User: What surface does this nanobody cover on its target, an alphaproteobacterial histidine kinase?

Target: MIDWARIAELQQDIGAEDFAELTALFLEEVEGVLDTLSDTARPEALAEQFHFLKGSALNIGFRRLAELCALAEHVAISGQPCGAPIARLRKAYAESKALFLSSEGRRALAG

Starting nanobody: QVQLVESGGGLVQPGGSLRLSCAASGFTFSSYVMSWVRQAPGEGFEWVSSISRRGRTLDGDSAKGRFTTSRDDAKNTLYLQMSNLQPEDTGVYYCATGVAGRGVLNLYSWGQGTQVTVSS

Predicted complex (target, then binder):
């Protein structure tokens, strides 16, 4: 799900003025990498992408996405097919983004 | 396999300008947020700027009003145009993949850096 405490910590560290821009950068980063994922890519390239996504997800507090990225990285390192892991990552991102942008999510940050 | 190579550094007088370049290879450059960071002698890393894959920038305090970050995805190259340089801008400038900001460094692949020296 989402680590709202991490998101609040980030906002405090960078200030409210820059918070919206920085989070937009993280979302663009995750979306860009998700758009490049292919289940026919080399296992090493996929593992590297999953590892990078995990870091970005942790920074923006997308805890569930980060967990799935760790699992997907393991699948790729093991040489197993990554189509289902990729599909799960995309779904989890969409759900996390929707919650992050919702009025419910905005109230959690304000509280 | 990811490779980032900075260039364009050098010695410049106060008030001068430099354009730094970062040549990227080994990954899909157009899909990544890119950042510039710098390190003055004996100090930690300072975030300079970040640029989204669509060209939107977030600038650190040192860059606002003086430095412009851009990218050319057709050439896999990140740029930092620096103007009105001052002695406190002296340091090694690195390009990196990932997002940085005030108090946040989420950077994975780094270049070797290019030296910028501002001295009269």

Model: It covers a helical face where the target's Leu22, Leu25, Phe26 and Phe52 lie beside acidic Asp18, Glu21, Glu28 and Glu29. Numbering is sequential along each chain, not by an antibody scheme. Every structure and outcome here is a computer prediction, with no laboratory measurement behind it.

User: Binder Val33 rests on target Leu25 and Glu29, Gly98 grazes Glu29 and Phe52, and Val104 meets Leu22 and Phe26. Would V33Y+G98H+V104Y strengthen binding?

Model: No, predicted binding weakens sharply, and no reliable pose emerges. Three new rings may overcrowd the interface, but none can be blamed individually.

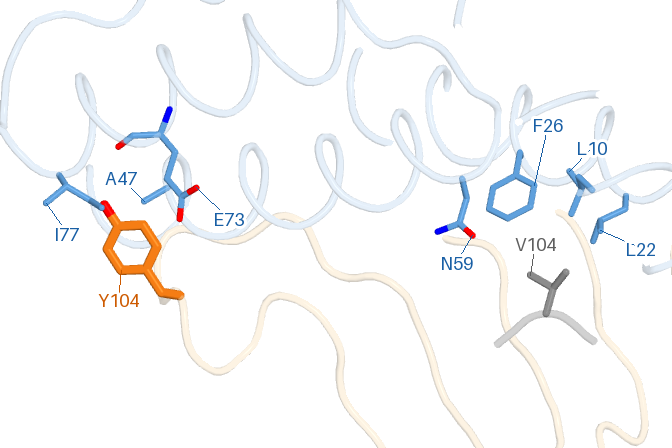
V104Y is overlaid on the parent's pose near Leu22 and Phe26, with the old side chain gray, the new one orange and target residues blue. Here and below, any dashes link polar atoms that lie close in one sampled model; the text counts only contacts that most of the models share.

User: Binder Val33 contacts target Leu25 and Glu29, while Ile51 just reaches Leu25. Does V33L+I51F tend to improve or spoil binding?

Model: It tends to spoil it in the model, leaving the placement uncertain. Both substitutions add bulk, so space near target Leu25 may be limited.

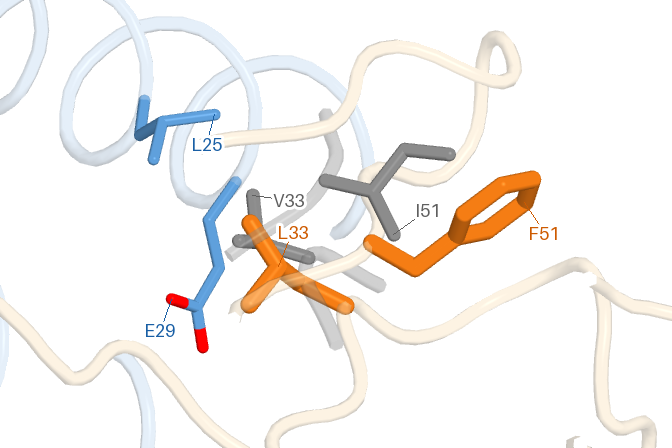
V33L+I51F is shown with target Leu25 and Glu29.

User: Binder Leu58 lies against target Glu21, Leu22 and Leu25. Does L58Y improve recognition?

Model: No, predicted recognition is essentially unaffected. The tyrosine keeps Glu21 and Leu25 but loses Leu22, suggesting that a ring fits without adding anything.

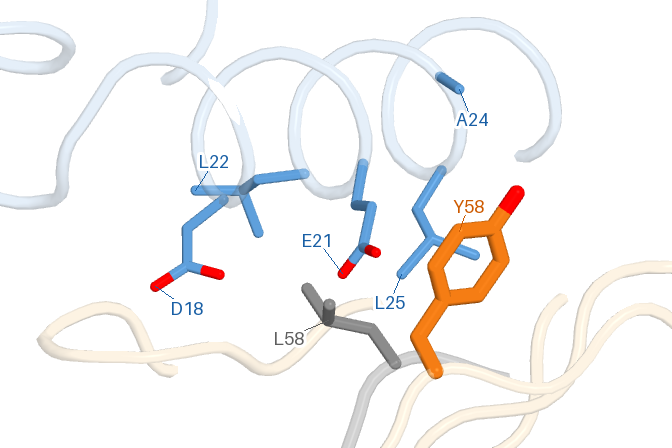
L58Y is shown with target Glu21, Leu22 and Leu25.

User: Binder Ser31 touches target Gly32, and Tyr32 touches target Val33 and Phe52. Arg53 contacts target Gly32 and hydrogen-bonds to Glu28's backbone. Where does S31L+Y32L+R53N stand against the parent sequence, the best so far?

Model: About level, by prediction. Leu31 reaches target Gly32, Val33 and Thr36, Leu32 meets Glu29 and Phe52, and Asn53 forms backbone-directed hydrogen bonding around Glu28 and Glu29. Binder Val99 loses Leu25 and Glu29, so gains and losses may cancel.

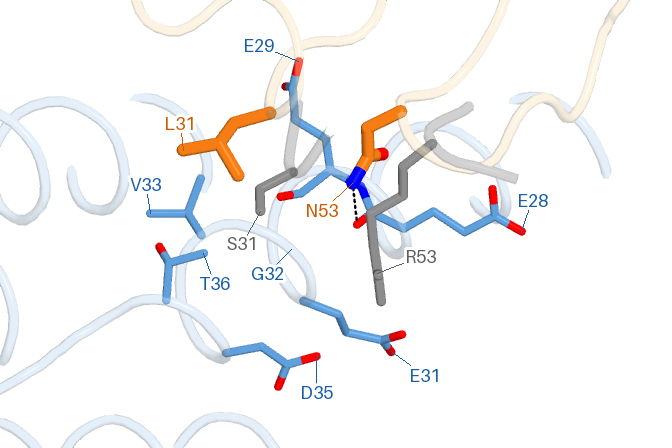
R53N and S31L are shown with target Glu28, Glu29, Gly32 and Thr36.

User: In CDR1, Thr28 rests on target Thr36, Ser30 has no lasting contact, and Ser31 touches target Gly32. Characterise the outcome of T28P+S30G+S31G.

Model: Improved predicted binding, making this the parent sequence. Pro28 keeps Thr36, and Gly31 forms a backbone-to-backbone hydrogen bond with target Val33. Proline restricts a backbone while glycine permits unusual angles, so together they may seat the loop better.

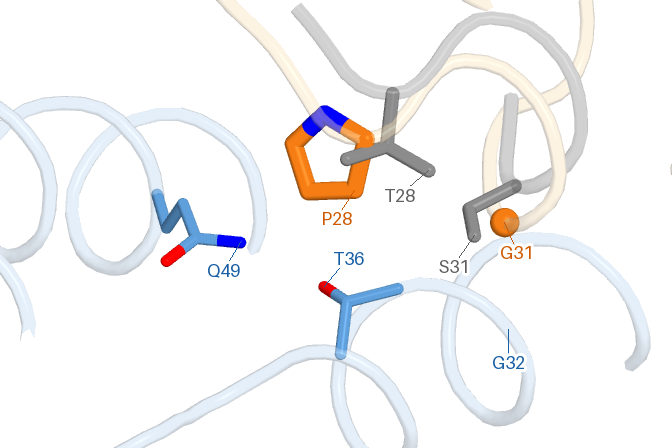
S31G and T28P are shown with target Gly32, Thr36 and Gln49.

User: Binder Asn106 contacts target Phe26 and hydrogen-bonds to Asn59. Would N106Q make binding stronger?

Model: No, it is expected to stay about the same. The longer amide preserves both interactions, which probably explains the tolerance. Binder Tyr108 gains a hydrogen bond to Asn59 without evident benefit.

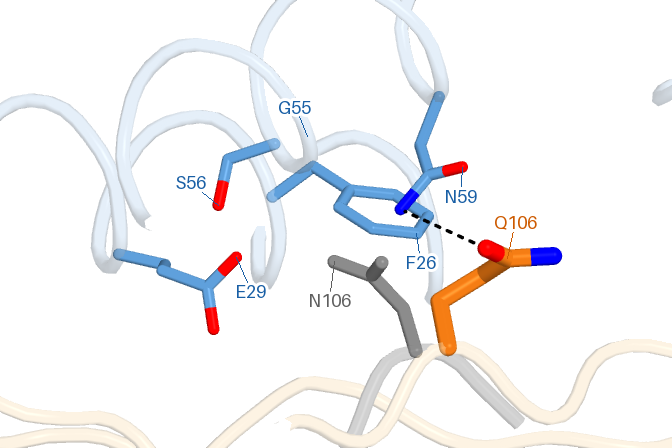
N106Q is shown with target Phe26 and Asn59.

User: Binder Pro28 sits on target Thr36, Ser52 hydrogen-bonds to Glu28, and Gly101 brushes Leu22. Does P28I+S52F+G101I help or harm?

Model: It harms predicted binding severely, with no trustworthy pose. Replacing the hydroxyl beside target Glu28 with a large nonpolar ring is one plausible cause, though this round cannot separate the three.

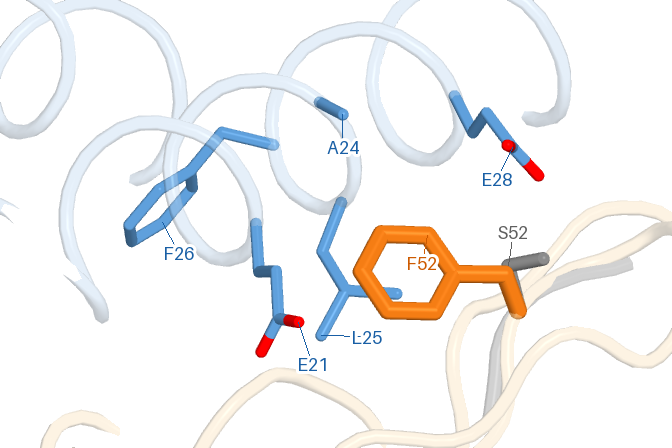
S52F is overlaid on the parent's pose near target Leu25 and Glu28.

User: Binder Gly98 skims target Glu29 and Phe52, and Asn106 engages Phe26 and Asn59. Does G98A+N106Y confer better recognition?

Model: No, modelled recognition is far worse, and the complex is not confidently placed. Position 98 may need glycine's small size or flexibility, or tyrosine may not fit where either amide does.

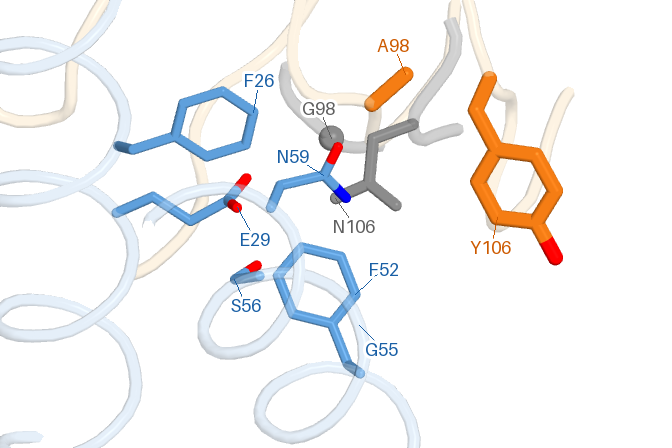
G98A+N106Y is overlaid on the parent's pose near target Phe26, Glu29, Phe52 and Asn59.

User: Binder Arg53 now touches target Gly32 and forms a salt bridge with Asp35, while Gly101 hardly reaches Leu22. Where does R53G+G101F stand?

Model: Ahead in the predictions, so it becomes the parent sequence. Gly53 makes no stable contact, but binder Arg54 gains a salt bridge to target Glu31. Phe101 spreads over target Ile14, Asp18 and Leu22. Covering nonpolar surface could explain the gain, although this pair alone cannot assign credit.

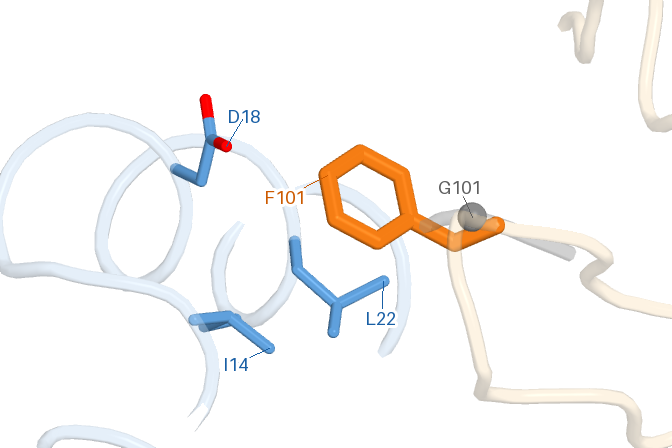
G101F is shown with target Ile14, Asp18 and Leu22.

User: Binder Ser52 lies against target Glu28 and hydrogen-bonds to it. Characterise the outcome of S52T.

Model: Improved computed binding, and the substitution is carried forward. Threonine keeps both interactions. Binder Pro28 now reaches target Gln49 and Phe101 reaches Glu21, while Gly31 loses its backbone hydrogen bond. The added methyl may steady the loop, but the local contacts do not explain the gain.

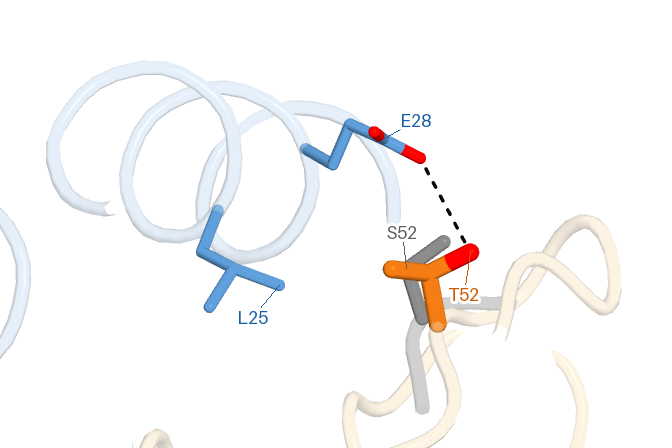
S52T is shown with target Leu25 and Glu28.

User: Binder Phe101 covers target Asp18, Glu21 and Leu22. With F101G, would binding get stronger?

Model: No, it is predicted to weaken greatly. Glycine only grazes Leu22, and binder Arg56 loses its salt bridge to target Glu21. This single reversal shows that the ring matters in this parent sequence, probably by filling space against the helix.

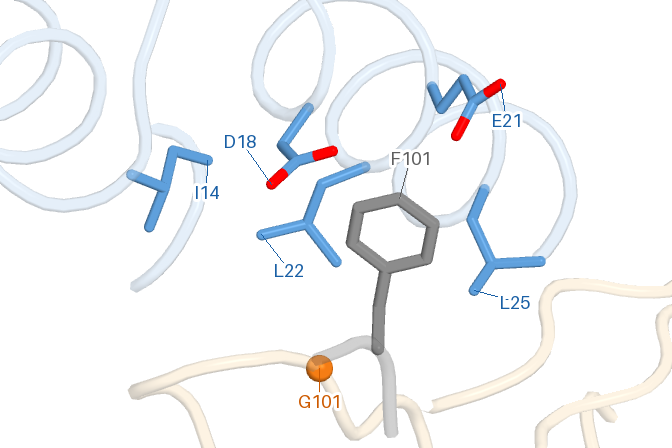
F101G is shown with target Asp18, Glu21 and Leu22.

User: Binder Gly31 lightly touches target Glu29, Gly32, Val33 and Thr36, and Leu58 meets Glu21 and Leu25. Val99 contacts Leu25, Phe26 and Glu29, with its backbone hydrogen-bonded to Glu29. Does G31A+L58F+V99P improve or spoil binding?

Model: It spoils predicted binding badly. Ala31 rests on target Thr36, and Phe58 and Pro99 keep their packing partners, but proline has no backbone NH to donate to Glu29. That loss may contribute, as may the vanished links from CDR1 to target Gln49 and from binder Arg56 to Glu21.

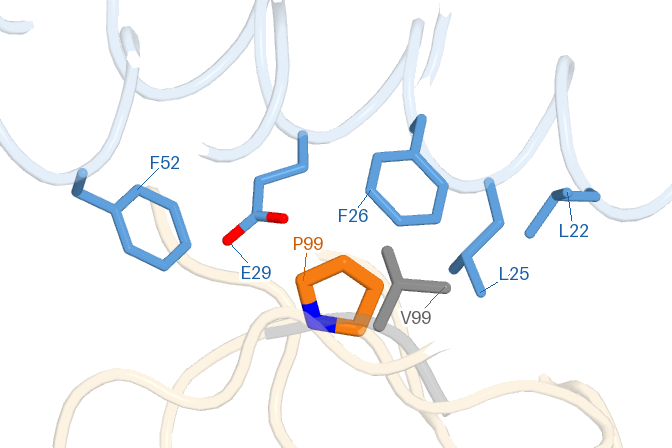
V99P is shown with target Leu25, Phe26 and Glu29.

User: Binder Gly98 sits just within reach of target Glu29 and Phe52, and Arg102 forms a salt bridge with Asp18. Does G98S+R102H improve recognition?

Model: No, computed recognition falls steeply. Ser98 hydrogen-bonds to Glu29 and contacts Phe52, but His102 only brushes target Asp13 and Ile14. Shorter and mostly uncharged, histidine is probably a poor partner for Asp18. Serine could also disturb the fit, since polar links elsewhere disappear.

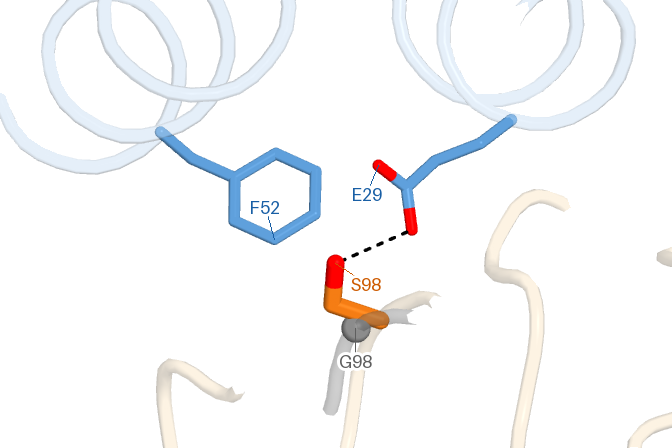
G98S is shown with target Glu29 and Phe52.

User: Binder Tyr32 lies on target Val33 and Phe52 and hydrogen-bonds to Gln49. Arg56 forms salt bridges with Glu21 and Glu28. Where does Y32K+R56Y stand?

Model: Far behind the parent sequence in the model. Lys32 keeps Phe52 and pairs with target Glu48, but Tyr56 finds no lasting partner, and binder Thr52 loses its hydrogen bond to Glu28. The new charge pairing apparently cannot replace what the ring and arginine supply.

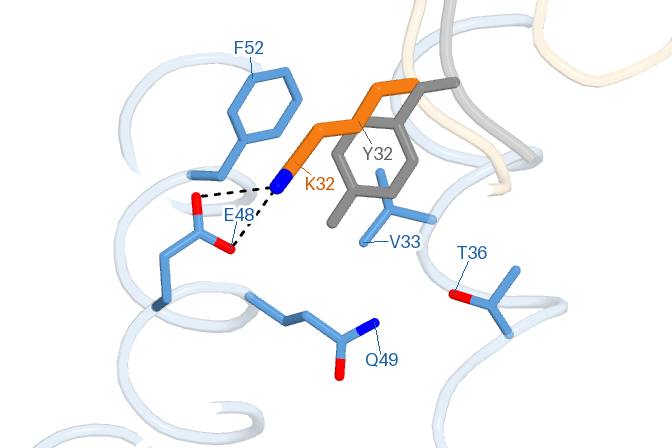
Y32K is shown with target Glu48, Gln49 and Phe52.

User: Binder Tyr32 contacts target Val33, Phe52 and Gln49. Characterise the outcome of Y32H alone.

Model: Impaired predicted binding. Histidine keeps Val33 and Phe52 but loses the Gln49 hydrogen bond, and binder Val99 loses its backbone bond to Glu29. Tyrosine's larger ring and longer reach probably help hold the arrangement.

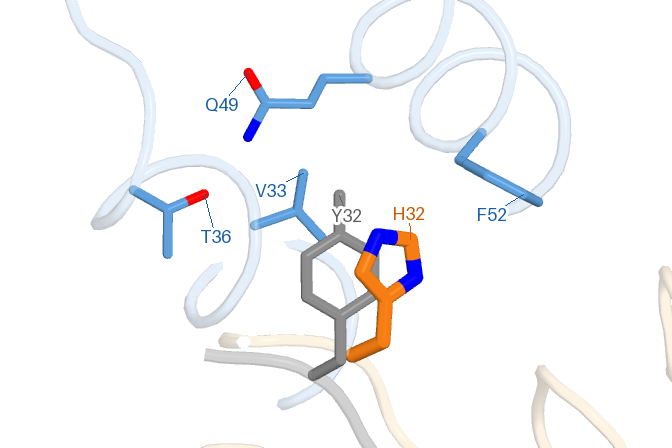
Y32H is shown with target Val33, Gln49 and Phe52.

User: Binder Leu58 meets target Glu21 and Leu25, Gly98 grazes Glu29 and Phe52, and Phe101 covers Asp18, Glu21 and Leu22. Would L58W+G98Y+F101Y strengthen binding?

Model: No, predicted binding drops heavily, without a dependable pose. Crowding at position 98 is plausible, but the tryptophan or the extra hydroxyl at 101 could also be responsible.

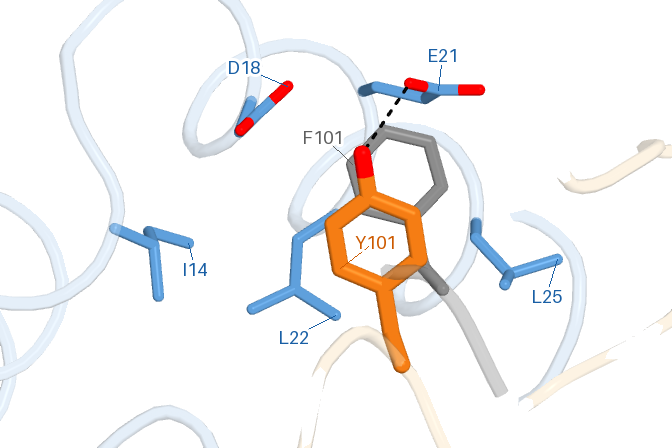
F101Y is shown with target Asp18, Glu21 and Leu22.

User: Which design comes out best?

Model: The one carrying T28P+S30G+S31G+S52T+R53G+G101F, which has a confidently modelled interface and is predicted to bind far better than the start.

Final nanobody: QVQLVESGGGLVQPGGSLRLSCAASGFPFGGYVMSWVRQAPGEGFEWVSSITGRGRTLDGDSAKGRFTTSRDDAKNTLYLQMSNLQPEDTGVYYCATGVAFRGVLNLYSWGQGTQVTVSS

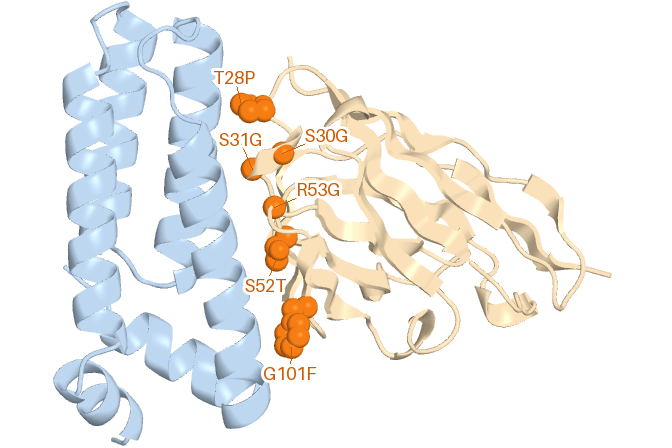
The final complex shows the target in pale blue and the binder in pale orange, with side chains that differ from the start as orange spheres.

User: What does this target want from a binder?

Model: The predictions favor nonpolar cover over the target's Leu22, Leu25 and Phe26, supplied by binder Phe101, Val99, Val104 and Leu58. They favor polar partners for the neighbouring acids: Arg102 for target Asp18, Arg56 for Glu21 and Glu28, Thr52 for Glu28, and Val99's backbone NH for Glu29. Binder Tyr32 and Tyr108 rest on target Phe52 while making hydrogen bonds. Single substitutions support Phe101, Thr52 and Tyr32 most directly, whereas Pro28, Gly30 and Gly31 are supported only as a group. Position 106 accepts either amide, and 58 tolerates tyrosine.

The predictions argue against removing the ring at 101 or swapping Tyr32 for histidine. Every variant that replaces binder Gly98, enlarges Val33, or gives up Arg56 or Arg102 also fares worse, though always alongside other substitutions, so those cautions are less certain.